A binder for this bacterial GIY-YIG domain-containing protein faces a mixed surface of strands, helices and loops, where aromatic and aliphatic side chains lie among charged ones. Covering nonpolar groups is generally favorable, but every polar group that loses its water needs a new partner. Our binder, a 75-residue minibinder, has to strike that balance. All structures and effects here are predicted, and none is measured.

Target sequence: MQYVYLIKSQISNTKYIGCTSDLRKRMEEHSIGKVESTKNYRPAKLIGYEAFLLKSDAQRREKFLKTTEGRRLLKQQYRDILNK

Starting binder sequence: NEEDDDDVQYRFFFVLDEDEGTAKVYAQRGDRLRLFTGDMEAFMDISEEEETPEELYRRLRRFAEEGGAEVEDLN

Structure prediction before any mutation:
Amino acid sequence: MQYVYLIKSQISNTKYIGCTSDLRKRMEEHSIGKVESTKNYRPAKLIGYEAFLLKSDAQRREKFLKTTEGRRLLKQQYRDILNK
Amino acid sequence: NEEDDDDVQYRFFFVLDEDEGTAKVYAQRGDRLRLFTGDMEAFMDISEEEETPEELYRRLRRFAEEGGAEVEDLN
């Protein structure tokens, strides 16, 4: 299974969308600063994720969520948890 | 020869609330959409298993039947 996930910085309003086959391992990598794009925004929380059987579907979803339309959908999808 | 459910499509969408220790799973099987709500740690373990979408859906249903999650039909 492939996971398209959203993490949010606890020290800023920065959000990051990623794709992984091993969600637990990837969250650990974010936590210990192995991910260049997010190391300066630590600590960050895992807000949610979507599961896909095929990597191609997950990659398409990740790419879409990084567009202006995708970001708008993402705010609706996670509206309540992002406004807590 | 396969035991497929007529090429049923699956989607799973997880929302985690670390402050309350809860998780929501929006699970789609074909045209049916269900919401499972329960303990975050339990749902994290479920989502980390190496399994097919059908196997994951059956485990979510069984988990709810055993009282591990509340279930709500969304359509």

Each mutation is made in the binder and judged against the running best, initially the starting design.

## Mutant 1: p.Asp6Glu

We lengthen an acidic side chain in the first helix by one methylene. The starting design cannot be placed reliably on the target, so Asp6 has no assignable partners. For the p.Asp6Glu variant, the predicted affinity holds steady. The placement remains uncertain, and we keep Asp6.

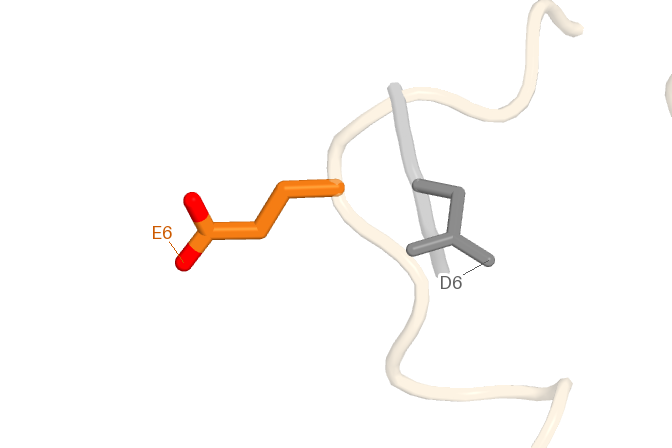
The p.Asp6Glu site with the old binder laid onto the new pose, the old side chain gray and the new one orange; target residues, blue in other views, are too distant to appear. Here and below, any dashes link polar atoms that lie close in one sampled model; the discussion ignores those that don't recur across predictions.

## Mutant 2: p.Arg11Ala

Arg11, in the first strand and likewise without known partners, is cut back to a methyl group. Computationally, the binder carrying p.Arg11Ala binds less well than the running best. No dependable complex emerges to explain why, though alanine's low strand propensity may contribute.

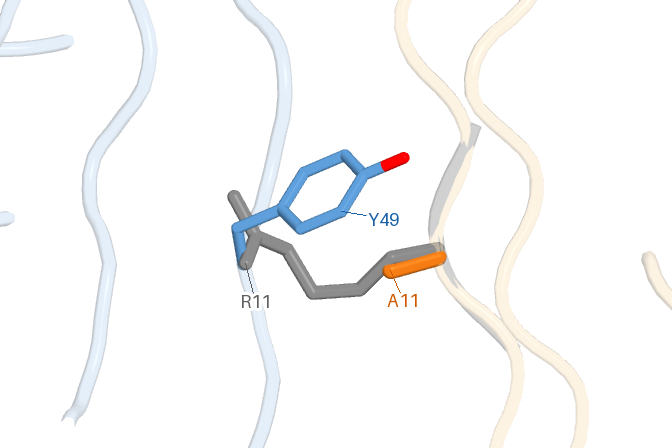
The p.Arg11Ala site with target Tyr49, the old binder laid onto the new pose.

## Mutant 3: p.Leu16Lys

Further along that strand, a cation replaces nonpolar Leu16, whose contacts are also undefined. It seems from the model that p.Leu16Lys is unfavorable to binding. The mutant has no trustworthy pose either, so we can only suspect that charge suits this position poorly.

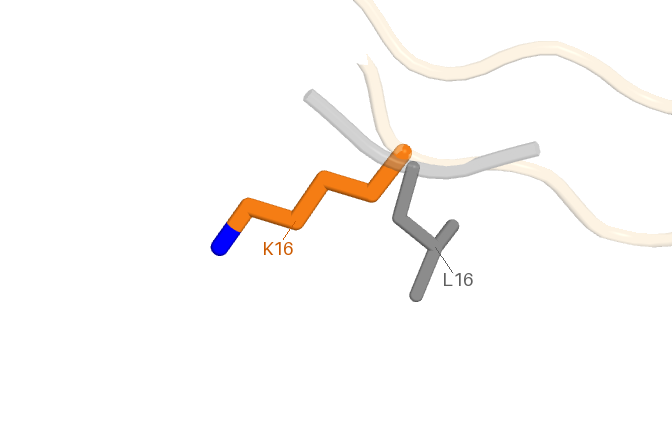
The p.Leu16Lys site, the old binder laid onto the new pose, with no target residue in range.

## Mutant 4: p.Leu16Arg

The same leucine now becomes arginine, which spreads its charge over a flat guanidinium group. In the prediction, p.Leu16Arg leaves us a weaker binder. The geometry is still unresolved, but two cations faring alike suggest a preference for a nonpolar side chain.

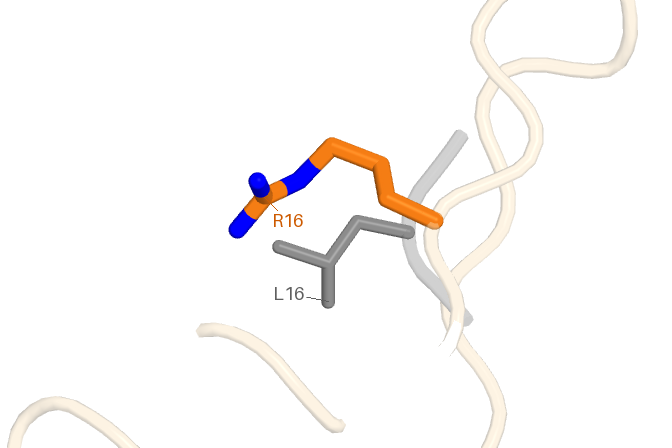
The p.Leu16Arg site, the old binder superposed on the new pose, with no target residue near enough to draw.

## Mutant 5: p.Glu20Lys

Here we reverse the charge of loop residue Glu20, whose partners we cannot yet assign. For the p.Glu20Lys variant, the predicted affinity declines. There are no reliable contacts to read, although repulsion from a target cation is one possibility. The starting design remains the running best.

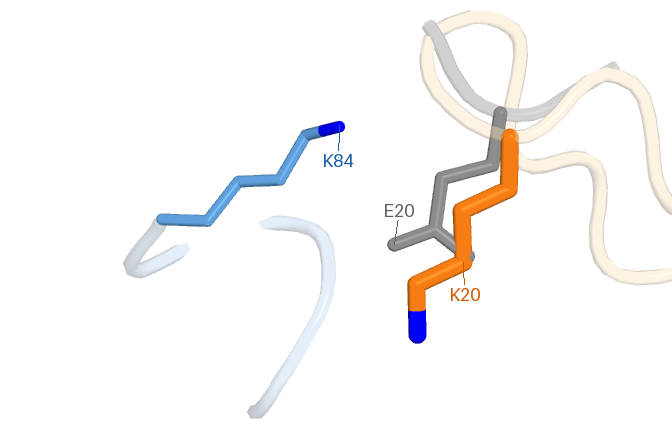
The p.Glu20Lys site with target Lys84.

## Mutant 6: p.Glu18Gln

Glu18, another loop residue with undefined contacts, trades its carboxylate for a neutral amide of similar size. Computationally, the binder carrying p.Glu18Gln binds far better than the running best, and we carry the mutation forward.

The complex is now modelled with confidence, and Gln18 rests against target Lys45. That contact hardly explains so large a gain, since glutamate should also be welcome beside a lysine.

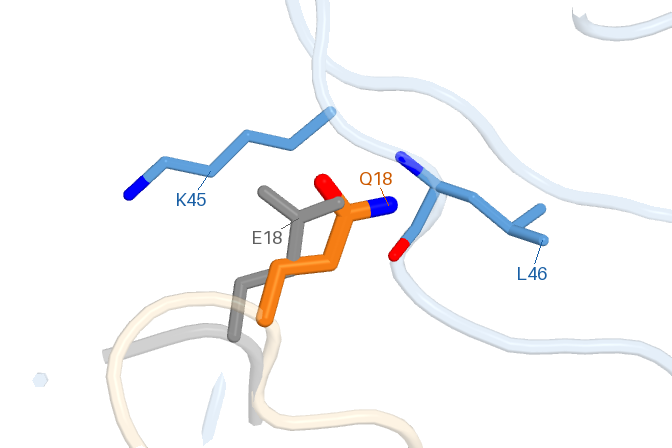
The p.Glu18Gln site with target Lys45 and Leu46.

## Mutant 7: p.Gln18Tyr

Gln18, lying against target Lys45, gives way to a bulky aromatic residue. It seems that p.Gln18Tyr, placed in the running best, is highly unfavorable to predicted binding. The binder loses its well-defined placement, perhaps because this loop cannot accommodate a rigid ring next to the target.

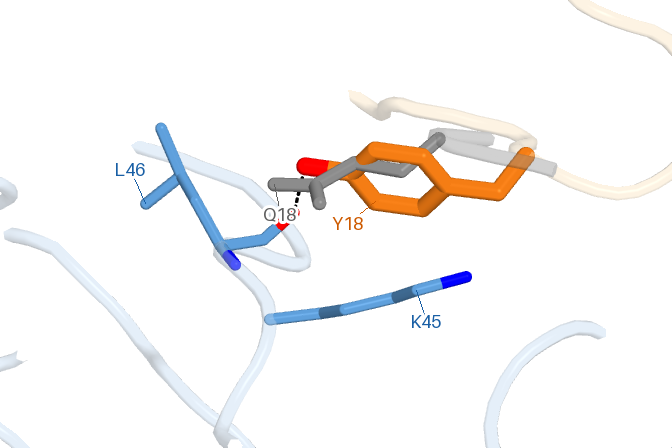
The p.Gln18Tyr site with target Lys45 and Leu46.

## Mutant 8: p.Leu16Phe

In the running best, Leu16 nestles against target Leu46 and Tyr49, and its backbone hydrogen-bonds to that of target Ile47. Phenylalanine keeps the position nonpolar but changes its size and shape. We predict that p.Leu16Phe leaves a much weaker binder.

No reliable pose survives. Hydrophobicity alone is apparently insufficient, and a branched aliphatic group probably fits where a larger, flat ring does not.

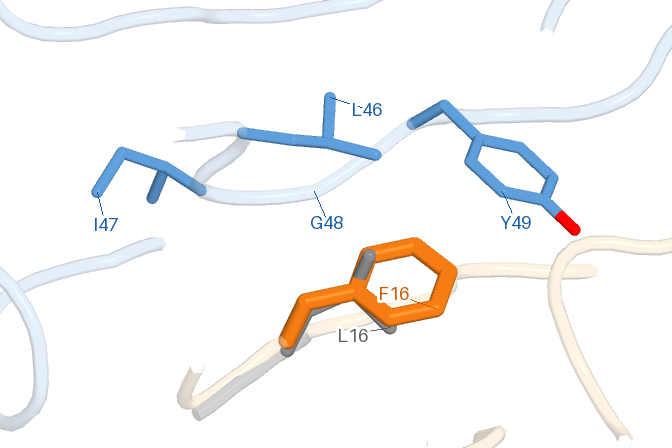
The p.Leu16Phe site with target Leu46, Ile47, Gly48 and Tyr49.

## Mutant 9: p.Glu48Arg

Glu48, in the second helix, leans on target Leu23, and arginine reverses its charge. For the p.Glu48Arg variant, the computed affinity declines.

Arg48 finds no lasting partner on the target. Elsewhere, the backbone of binder Met44 gains a hydrogen bond to target Arg24, and binder Arg11 no longer sits near the like charge of target Arg61. However, binder Glu41 loses its salt bridge to target Arg24. A plausible reading is that this helix does better presenting acids to that arginine.

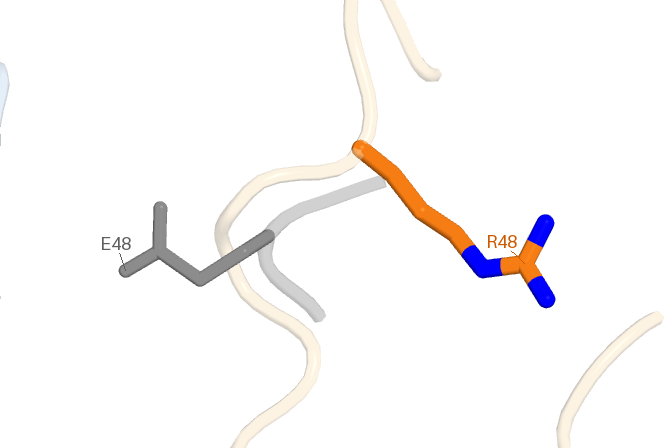
The p.Glu48Arg site, the old binder laid onto the new pose, with no target residue close enough to show.

## Mutant 10: p.Phe13His

Phe13, in the first strand, lies against target Glu50, Gln77 and Tyr78. Histidine offers a smaller ring containing nitrogen. Computationally, the binder carrying p.Phe13His binds far more favorably than the running best and takes its place.

His13 keeps those neighbors and adds hydrogen bonds to target Gln77 and Tyr78, while binder Leu56 comes to rest on target Met1. The likely lesson is that imidazole can satisfy polar groups that a phenyl ring merely covers.

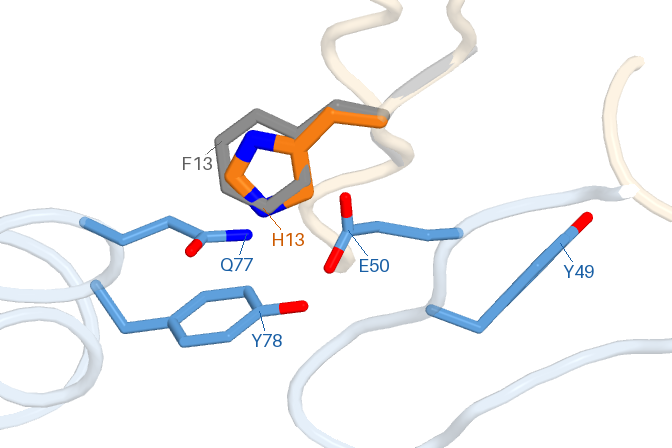
The p.Phe13His site with target Tyr49, Glu50, Gln77 and Tyr78.

## Mutant 11: p.Leu16Gly

Leu16 now contacts target Leu46, Ile47 and Tyr49 and retains its backbone hydrogen bond. Glycine removes the side chain altogether. The model suggests that p.Leu16Gly is strongly unfavorable to binding. The binder can no longer be positioned with confidence, probably because glycine both sacrifices nonpolar packing and loosens the strand.

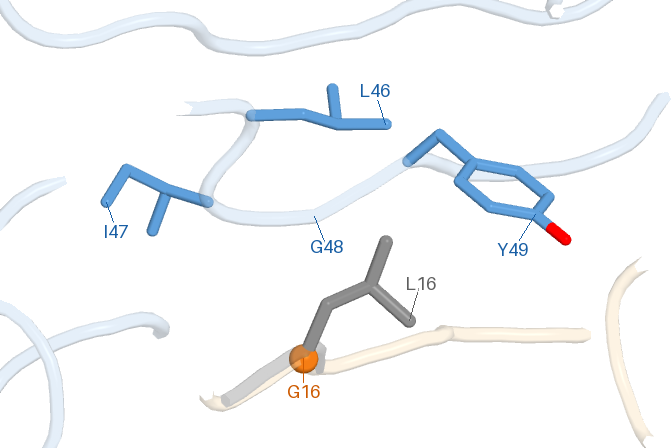
The p.Leu16Gly mutant laid onto the earlier design's pose, with target Leu46, Ile47, Gly48 and Tyr49.

## Mutant 12: p.Glu20Leu

Loop residue Glu20 forms a salt bridge with target Lys84, and we make it nonpolar. By prediction, p.Glu20Leu leaves a far weaker binder. Leu20 only grazes the lysine, and the salt bridge is gone. Together with p.Glu20Lys, this suggests that the position needs its negative charge.

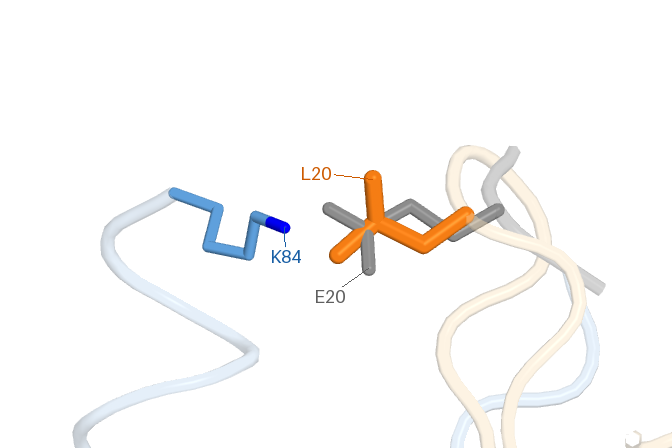
The p.Glu20Leu site with target Lys84.

## Mutant 13: p.Glu50Ala

The binder's own Glu50, a loop residue in marginal contact with target Met1, is shortened to alanine. For the p.Glu50Ala variant, the predicted affinity improves, making it the running best.

Ala50 is just as peripheral. Binder Glu48 actually loses its packing against target Tyr3 and Leu23, along with a hydrogen bond to the latter's backbone. The contacts therefore do not explain the gain.

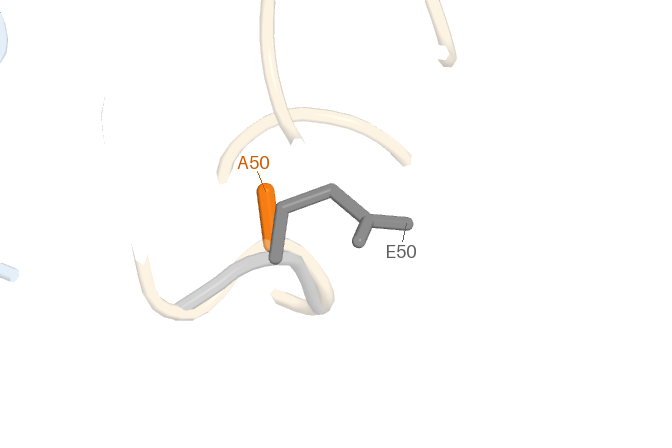
The p.Glu50Ala site, with no target residue within drawing distance.

## Mutant 14: p.Gln18Glu

Gln18 now only brushes target Lys45 and Leu46, and we restore the original glutamate. Computationally, the binder carrying p.Gln18Glu binds comparably to the running best, so Gln18 stays.

Glu18 settles against target Lys45. Notice that the opposite exchange matters greatly in the starting design. With His13 and Ala50 present, the interface may depend less on this choice.

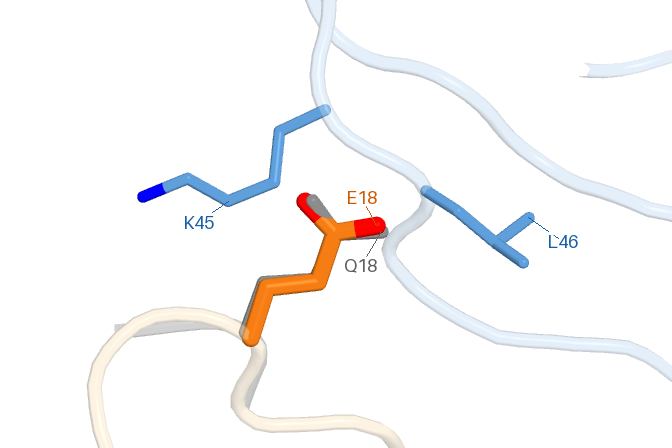
The p.Gln18Glu site with target Lys45 and Leu46.

## Mutant 15: p.Glu51Phe

Glu51, in a loop that skims target Met1 and Leu53, becomes aromatic. It seems that p.Glu51Phe is inconsequential for predicted binding, and we do not keep it. Phe51 makes the same glancing contacts, so the ring presumably buries too little surface to help.

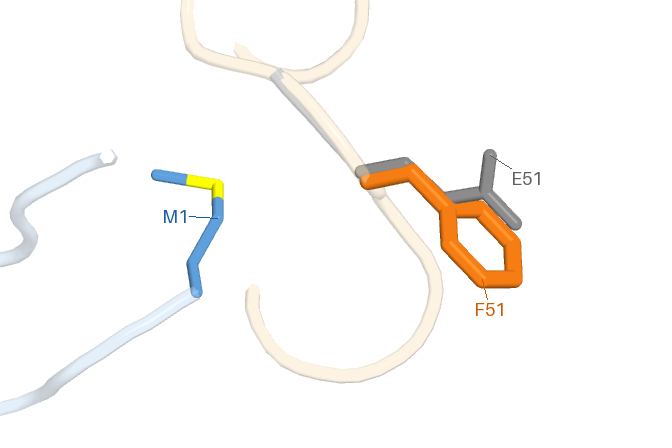
The p.Glu51Phe site with target Met1.

## Mutant 16: p.Leu16Gly

We repeat the glycine mutation, now with Ala50 in the binder. Leu16 still lies against target Leu46, Ile47 and Tyr49. In the model, p.Leu16Gly again leaves a much weaker binder.

This time we can inspect a pose. Gly16 keeps the backbone hydrogen bond with target Ile47, and binder Gln18, Met40 and Met44 gain contacts with target Leu46. Yet the leucine's packing disappears, as do the backbone bond from binder Phe12 to target Ala51 and the salt bridge from binder Glu48 to target Arg24. The side chain thus appears to help seat the wider interface.

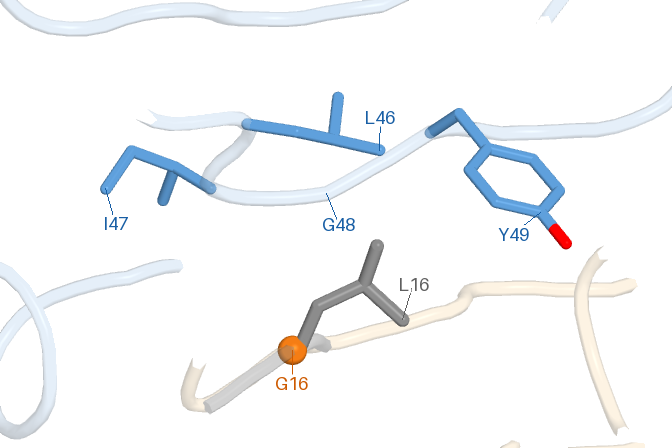
The p.Leu16Gly site with target Leu46, Ile47, Gly48 and Tyr49.

## Mutant 17: p.Thr52Tyr

Loop residue Thr52, which scarcely reaches target Met1 and Leu53, is enlarged to tyrosine. We predict that p.Thr52Tyr leaves about as good a binder, and Thr52 stays. Tyr52 engages those residues no more closely, which probably explains the indifference.

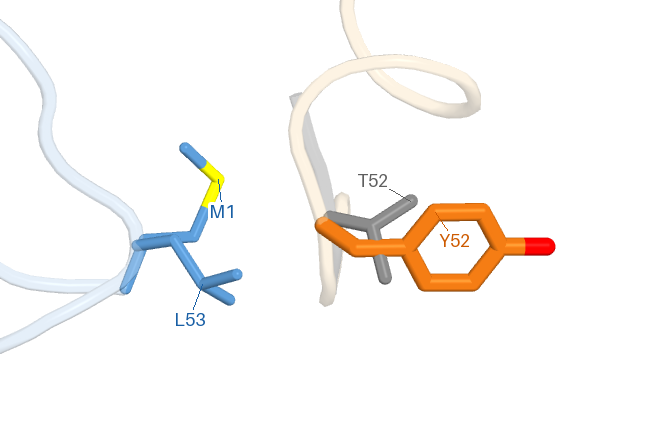
The p.Thr52Tyr site with target Met1 and Leu53.

## What the target asks of a binder

The best design overall carries p.Phe13His, p.Glu18Gln and p.Glu50Ala. It has a confidently modelled interface and is predicted to bind far better than the start.

Final binder sequence: NEEDDDDVQYRFHFVLDQDEGTAKVYAQRGDRLRLFTGDMEAFMDISEEAETPEELYRRLRRFAEEGGAEVEDLN

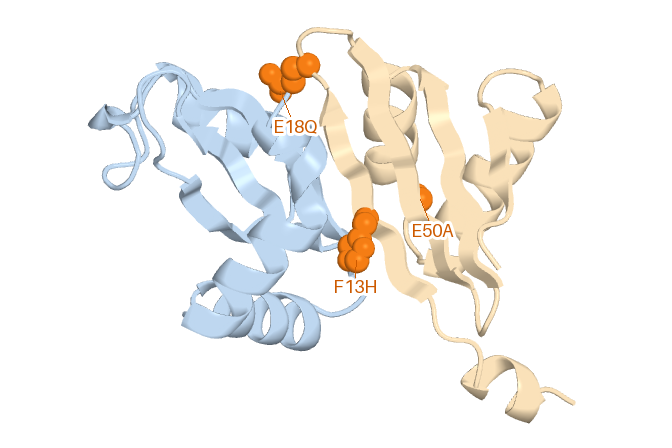
The final complex, with the target pale blue, the binder pale orange and the mutated side chains His13, Gln18 and Ala50 as orange spheres.

The predictions favor a binder strand that pairs with a target strand, the backbones of binder Phe12, Phe14 and Leu16 bonding to target Ala51, Tyr49 and Ile47, respectively. Nonpolar side chains reinforce this pairing, with binder Phe14 against target Tyr49 and binder Val15 against target Tyr78 and Ile81. At binder position 16, leucine is preferred to glycine, phenylalanine and both cations tried. Position 13 favors the polar ring of histidine beside target Glu50 and Gln77, although its hydrogen bonds do not persist in the final model.

Around this core, the models pair binder acids with target cations: Asp17 and Glu20 with Lys84, Asp19 with Lys45, and Glu41, Asp45 and Glu48 with Arg24. Of these acids, only Glu20 and Glu48 are tested by mutation. In the binder's loops, alanine is favored over glutamate at 50, glutamine or glutamate serves at 18 in the final background, and aromatic rings at 51 or 52 add nothing evident. The predictions advise against replacing Leu16, putting a bulky ring at 18, removing the negative charge at 20 or reversing it at 48.